The target is an actinomycete enzyme of the catechol 2,3-dioxygenase-like lactoylglutathione lyase family. Its site is a patch of strands with exposed hydrophobic side chains, bordered by proline-containing loops, and a 63-residue minibinder lies against it with helices 2 and 3.

Target sequence: MLNTISITSLYVLDQDEALDFYVGKLGFAVQTDQQFGPMRFLTVALPTDPGHAVLLERPAPPSVSAEIADTVRDLVTKGAGGGNLFFTTDDAHKTHAALKEKGIDLPEEPVVQPYGIDFGFRDPFGNSIRVAQMTPPPTS

Starting binder: SKEELRRLIEEIIEIVKDEDPDIAEVLESMLEGLEGNNLEKFEEALMVVLHHYENRKRRRRRR

This is the structural model for those sequences.
């Protein structure tokens, strides 16, 4: 049987800008950052979930062929590149305030839902992020 | 071992370079860096590159 999701990929338009956002603001840590010719292999993970890496890759060779790279890049900027990250948090209001202090544009306030309290925003490239305090809270 | 991995990558490059020269370029660069990299992290990167190659093969066969 399957054990875990080890890598989830996410299109980013600039890998340094992605690190400023995911590491500098969202609290990820770099796991691998290696240059292999034209490819920068860049993975990050939350310190609390190191077994699930997020691969931050440009829509460019080798991930996509040169012929379709511009089309994929355009779709990402329009929020249609398929990038979606859902996070849980112990405290949606505290997390919202902390992210706001780090300079993230937060169009939503935390809102009570049937499943808990959540809010959404976008990364600098158009990928969608939702943060939720689930009811009941996760066990420690 | 790194020796066995080098030989396998060299064989893969010969298969890939006619169809996908950009992927072959990445694999060649990975091979040059094999000695200086942590093996586990290197193999993870290799798995991703070969996955991209397989996806291109699938798309070509659908047409």
């Amino acid at each position: 049987m399957l054990n875990t999701i080890s890598i989830t990929s996410l299109y980013v338009l600039d890998q340094d800008e992605a690190l400023d956002f995911y590491v500098g603001k969202l609290g990820f840590a770099v796991q691998t950052d290696q240059q292999f010719g034209p490819m920068r292999f860049l993975t990050v993970a939350l310190p609390t979930d190191p077994g699930h890496a997020v691969l931050l890759e440009r829509p460019a060779p080798p991930s996509v062929s040169a012929e379709i790279a511009d089309t994929v890049r355009d779709l990402v900027t329009k929020g249609a590149g398929g990038g979606n990250l859902f996070f849980t948090t112990d405290d949606a209001h505290k997390t919202h305030a902390a992210l706001k202090e780090k300079g993230i544009d937060l169009p939503e306030e935390p809102v009570v839902q049937p499943y808990g309290i959540d809010f959404g925003f976008r990364d600098p490239f158009g990928n969608s992020i939702r943060v939720a305090q689930m009811t009941p809270p996760p066990t420690s | 071992s790194k020796e066995e991995l080098r030989r396998l990558i060299e064989e893969i490059i010969e298969i890939v370079k006619d169809e996908d020269p950009d992927i072959a370029e990445v694999l060649e660069s990975m091979l040059e860096g094999l000695e200086g990299n942590n093996l586990e992290k290197f193999e993870e990167a290799l798995m991703v590159v070969l996955h991209h190659y397989e996806n291109r093969k699938r798309r070509r066969r659908r047409r």

The target's strands supply I7, T32, Q34, Q35, F36, M39, F41, L55 and E57, and its loops add G37, P38, P61, P62 and S63. Nothing here is measured in a lab: both the structures and the effects are computed. Each trial makes replacements in the incumbent, the best binder so far.

Trial 1 assesses E44→F, whose predicted binding is far weaker than the starting design's. Binder E44, on helix 3, rests against target I7, and with phenylalanine there the model cannot place the binder reliably. The ring may be too bulky for that spot, but there are no dependable contacts to check.

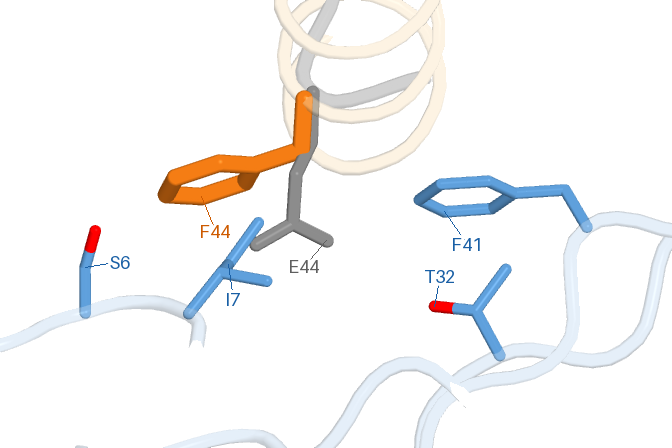
E44→F near target I7, T32 and F41, with the old side chain gray, the new one orange and target residues blue. Dashes in these pictures mark polar contacts in a single prediction; a bond that most other predictions lack is treated as absent in the text.

In trial 2, R56→E moves modelled binding neither up nor down to any clear degree. The helix 3 arginine hydrogen-bonds to the backbone of target P62 and leans on S65, whereas glutamate only grazes S65. Those contacts seem to be worth little, and the starting design stays the incumbent.

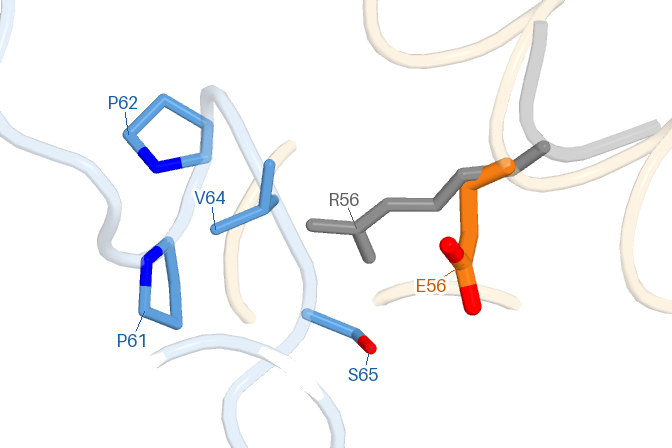
R56→E beside target P61, P62, V64 and S65.

Trial 3 is V26→A + A45→F, and the expected effect on affinity is detrimental. On helix 2, valine sits against target P38, M39 and P62, while alanine just brushes F36 and P38. On helix 3, the new phenylalanine keeps alanine's contacts with target F36 and F41 and adds M39. Lost packing at 26 or crowding at 45 could be responsible, and neither replacement is kept.

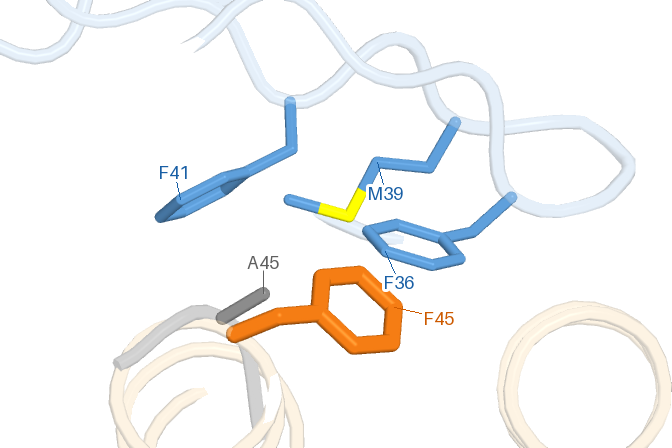
A45→F among target F36, M39 and F41.

Trial 4, D22→L + K41→M, is predicted to bind better than the incumbent. On helix 2, aspartate meets only target P61, while leucine also reaches P38 and P62. On helix 3, methionine gives up lysine's hydrogen bond to the target Q31 backbone, keeps T32, and adds Q34 and F36. Nonpolar side chains plausibly suit these proline and phenylalanine rings better than charges do, although the credit cannot be divided. Both are carried forward.

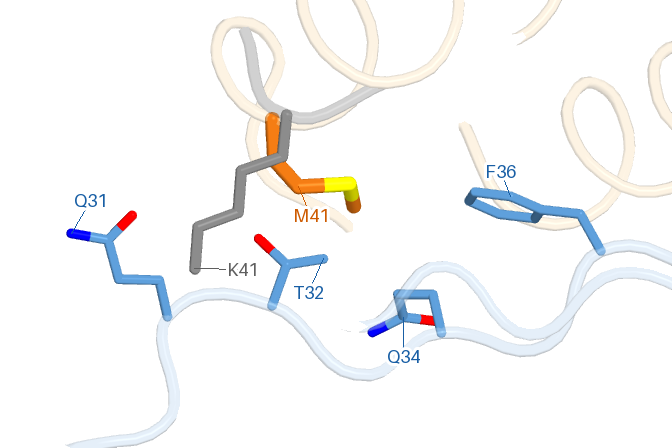
K41→M with target Q31, T32, Q34 and F36.

Trial 5 looks at G33→Q, and its computed binding is stronger than the incumbent's. Glycine at this helix 2 position makes no lasting contact, whereas glutamine hydrogen-bonds to the backbone of target Q35 and lies against F36. An amide is a natural partner for exposed strand backbone, and replacing glycine may also steady the helix. This variant becomes the incumbent.

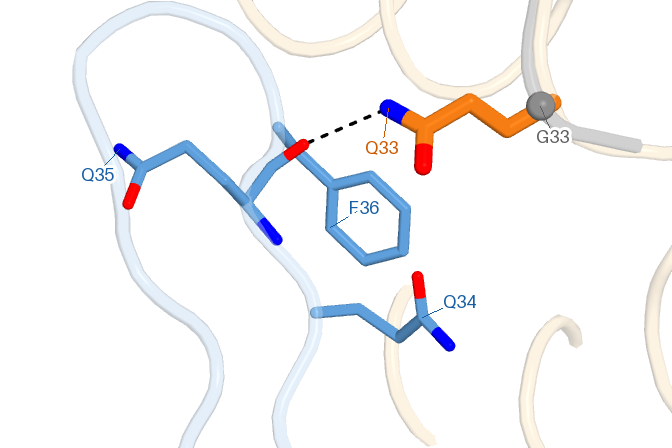
G33→Q alongside target Q34, Q35 and F36.

With M30→L + R59→E + R63→Q in trial 6, binding moves upward, per the model. Leucine on helix 2 touches target F36, as methionine does. Binder position 59 loses a glancing contact with target S65, and the terminal position 63 has no steady partner either way. Nearby, a hydrogen bond to target Q34 passes from binder N37 to binder Q33. The contacts do not single out a cause, and all three replacements are kept.

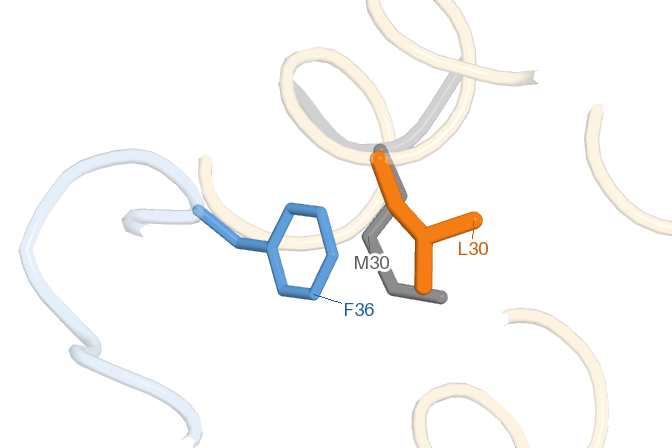
M30→L next to target F36.

Trial 7 combines E25→V + S29→L + M41→N, with a strongly detrimental effect on predicted affinity. In the incumbent, binder E25 rests on target P38, binder S29 touches F36 and hydrogen-bonds to the G37 backbone, and binder M41 covers T32, F36 and F41. The variant has no trustworthy docked arrangement. Leucine cannot make serine's side-chain bond and asparagine offers little nonpolar surface, but any of the three could contribute.

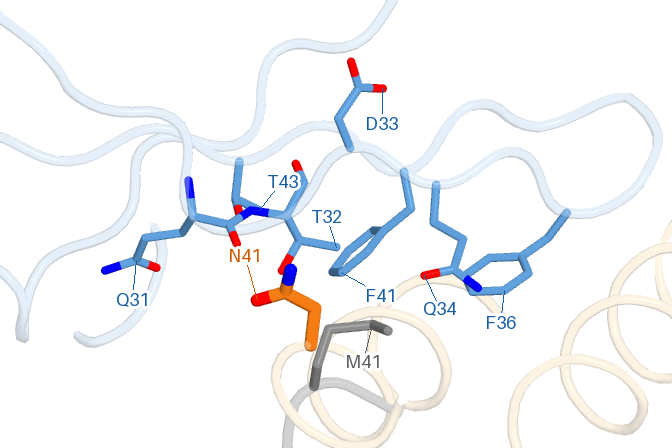
M41→N, overlaid on the earlier design's pose, near target T32, Q34, F36 and F41.

Versus the incumbent, A45→N in trial 8 is predicted to bind far worse. Both residues contact target F36 and F41, but with asparagine, binder M41 loses both rings and binder Q33 loses its hydrogen bond to target Q34. A larger, polar group in this aromatic patch probably disrupts the packing around it.

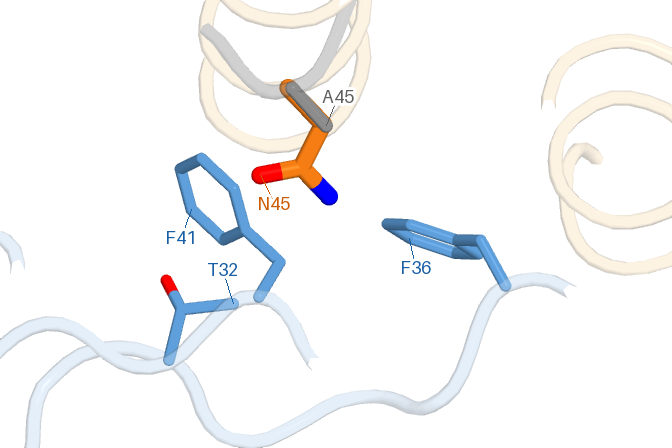
A45→N facing target T32, F36 and F41.

The variant in trial 9 is L30→Q, and its modelled binding is much weaker than the incumbent's. Leucine lies against target F36, while the glutamine variant finds no convincing placement. Since methionine also supports a complex, the position appears to need a hydrophobic side chain.

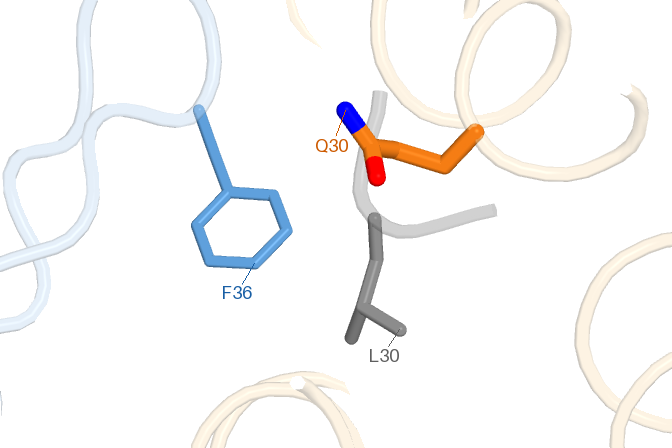
L30→Q beside target F36.

After E25→I in trial 10, computed binding moves sharply downward. Glutamate on helix 2 contacts target P38, and with isoleucine the binder's position becomes uncertain. That contact does not explain so large a loss, but the result cautions against assuming that every neighbor of a proline should be hydrophobic.

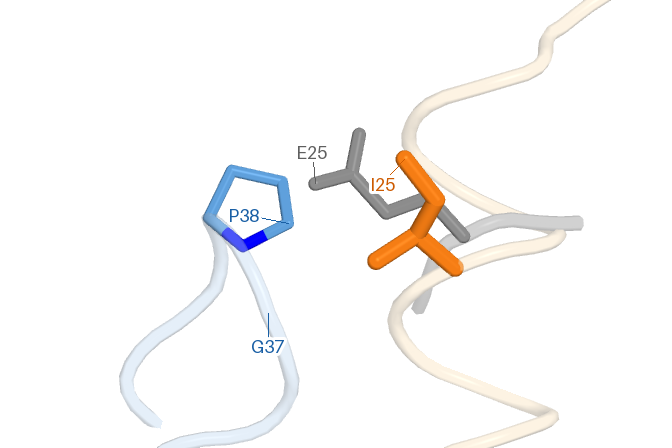
E25→I, superimposed on the earlier design's pose, with target G37 and P38.

For trial 11, V26→Y + S29→Q + L30→M, the expected effect on affinity is severely detrimental. Tyrosine keeps valine's contacts with target P38 and M39, adds P62 and hydrogen-bonds to the P61 backbone, yet binder L22 loses P38, P61 and P62. Glutamine touches target F36 and G37 without serine's hydrogen bond, and position 30 stays on F36. The tyrosine may win its contacts by displacing L22, though it is not tested alone.

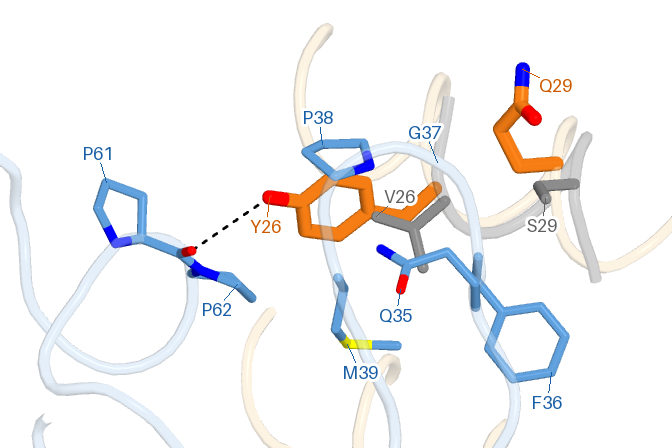
V26→Y + S29→Q with target F36, G37, P38, M39, P61 and P62.

Trial 12, Q33→N, binds worse than the incumbent in the model. Asparagine still touches target F36, but lacks glutamine's packing against Q34 and its hydrogen bonds to Q34 and the Q35 backbone. The amide is the same and the side chain is one methylene shorter, so reach is the likely problem.

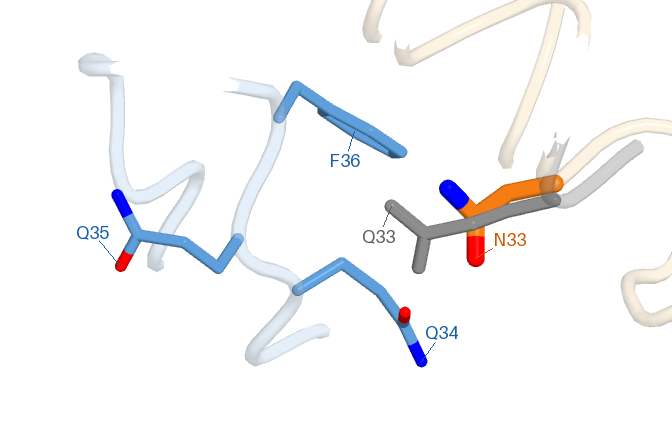
Q33→N near target Q34, Q35 and F36.

Trial 13 assesses L22→M + L30→D + H52→Y, whose predicted binding is far weaker than the incumbent's. No reliable complex emerges. Beforehand, binder L22 covers the target's loop prolines, binder L30 meets F36, and binder H52 on helix 3 hydrogen-bonds to E57 while touching P62 and S63. A charge beside target F36 is a reasonable suspect given trial 9, but the other replacements may also hurt.

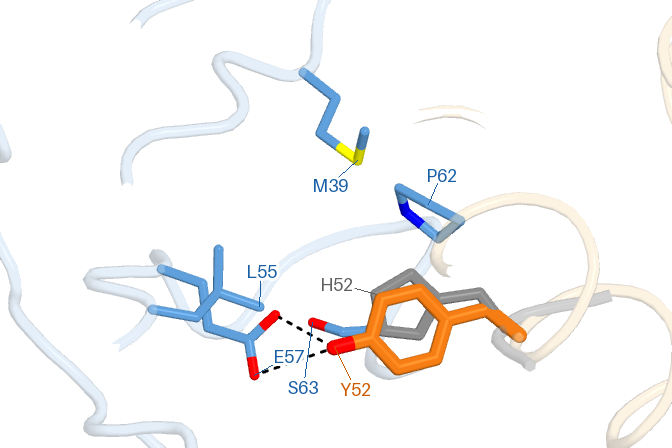
H52→Y among target M39, L55, E57, P62 and S63.

In trial 14, V26→S + S29→I + Q33→R sends modelled binding steeply downward, leaving no well-defined docking. Serine offers less nonpolar surface to target P38 and M39, isoleucine has no hydroxyl for the G37 backbone, and arginine replaces the amide that engages Q34 and Q35. Their shares of the loss cannot be separated.

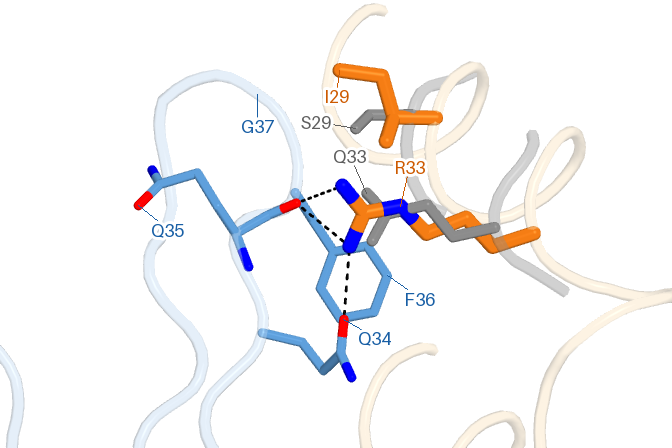
Q33→R + S29→I along target Q34, Q35, F36 and G37.

Trial 15 makes Q33→R + M41→L + V49→A, and the computed effect on affinity is detrimental. Arginine retains the target Q35 backbone bond and the F36 contact but loses Q34. Leucine keeps target T32 and F36, trading F41 for Q34. On helix 3, alanine scarcely reaches target M39, which valine sits against. Several modest losses may be adding up.

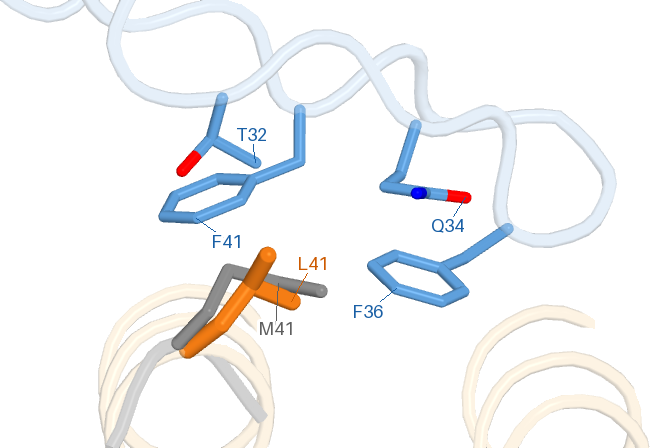
M41→L with target T32, Q34, F36 and F41.

Against the incumbent, V26→A + L30→E + R56→K in trial 16 is predicted to bind far worse. The original residues contact target P38 and M39, F36, and P62 respectively, and the variant cannot be placed with confidence. Position 56 tolerates a change in trial 2, so the charge at 30 and the smaller side chain at 26 are the likelier causes.

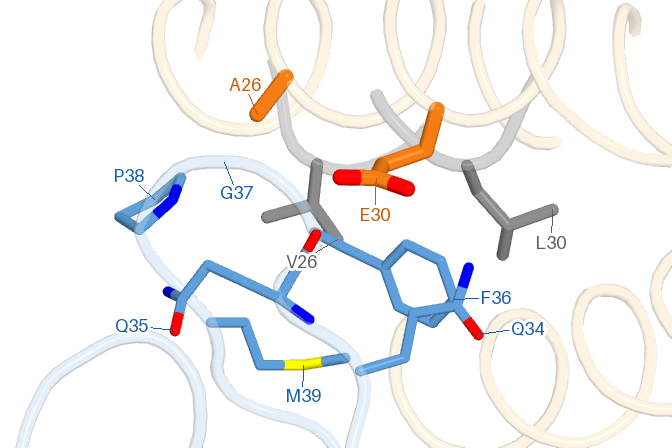
V26→A + L30→E, laid over the earlier design's pose, near target F36, P38 and M39.

The best design overall comes from trial 6. It carries D22→L + M30→L + G33→Q + K41→M + R59→E + R63→Q and is predicted to bind far better than the start, with a confidently modelled interface.

Final binder: SKEELRRLIEEIIEIVKDEDPLIAEVLESLLEQLEGNNLEMFEEALMVVLHHYENRKRERRRQ

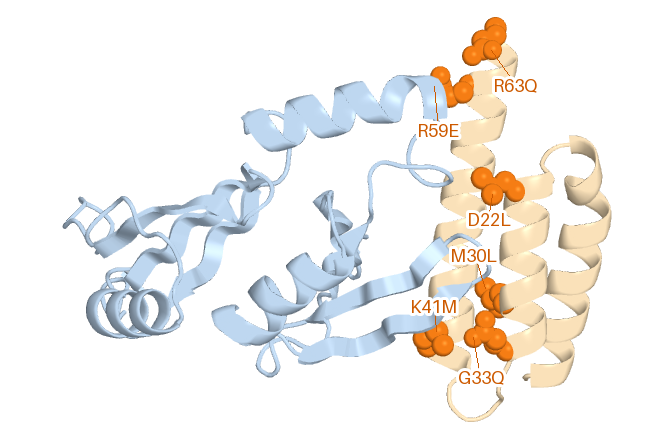
The final complex, with the target pale blue, the binder pale orange and side chains that differ from the start as orange spheres.

For this target, the predictions favor a closely fitted nonpolar surface over F36 and F41, supplied by binder L30, M41, F42 and a small A45. Binder V48 and V49 extend it to target L55 and M39, while medium-sized aliphatic residues at binder 22 and 26 cover the loop prolines. Among polar contacts, the best supported is glutamine at binder 33, long enough to bond with target Q34 and Q35. Binder S29 and H52 also make hydrogen bonds, though neither is tested alone, and position 56 looks more forgiving.

The predictions disfavor polar or charged residues at binder 30, larger ones at 45, a shorter amide at 33, and bulky hydrophobic substitutes for E25 or E44. They also lean against shrinking or enlarging V26, although that evidence comes only from combined replacements.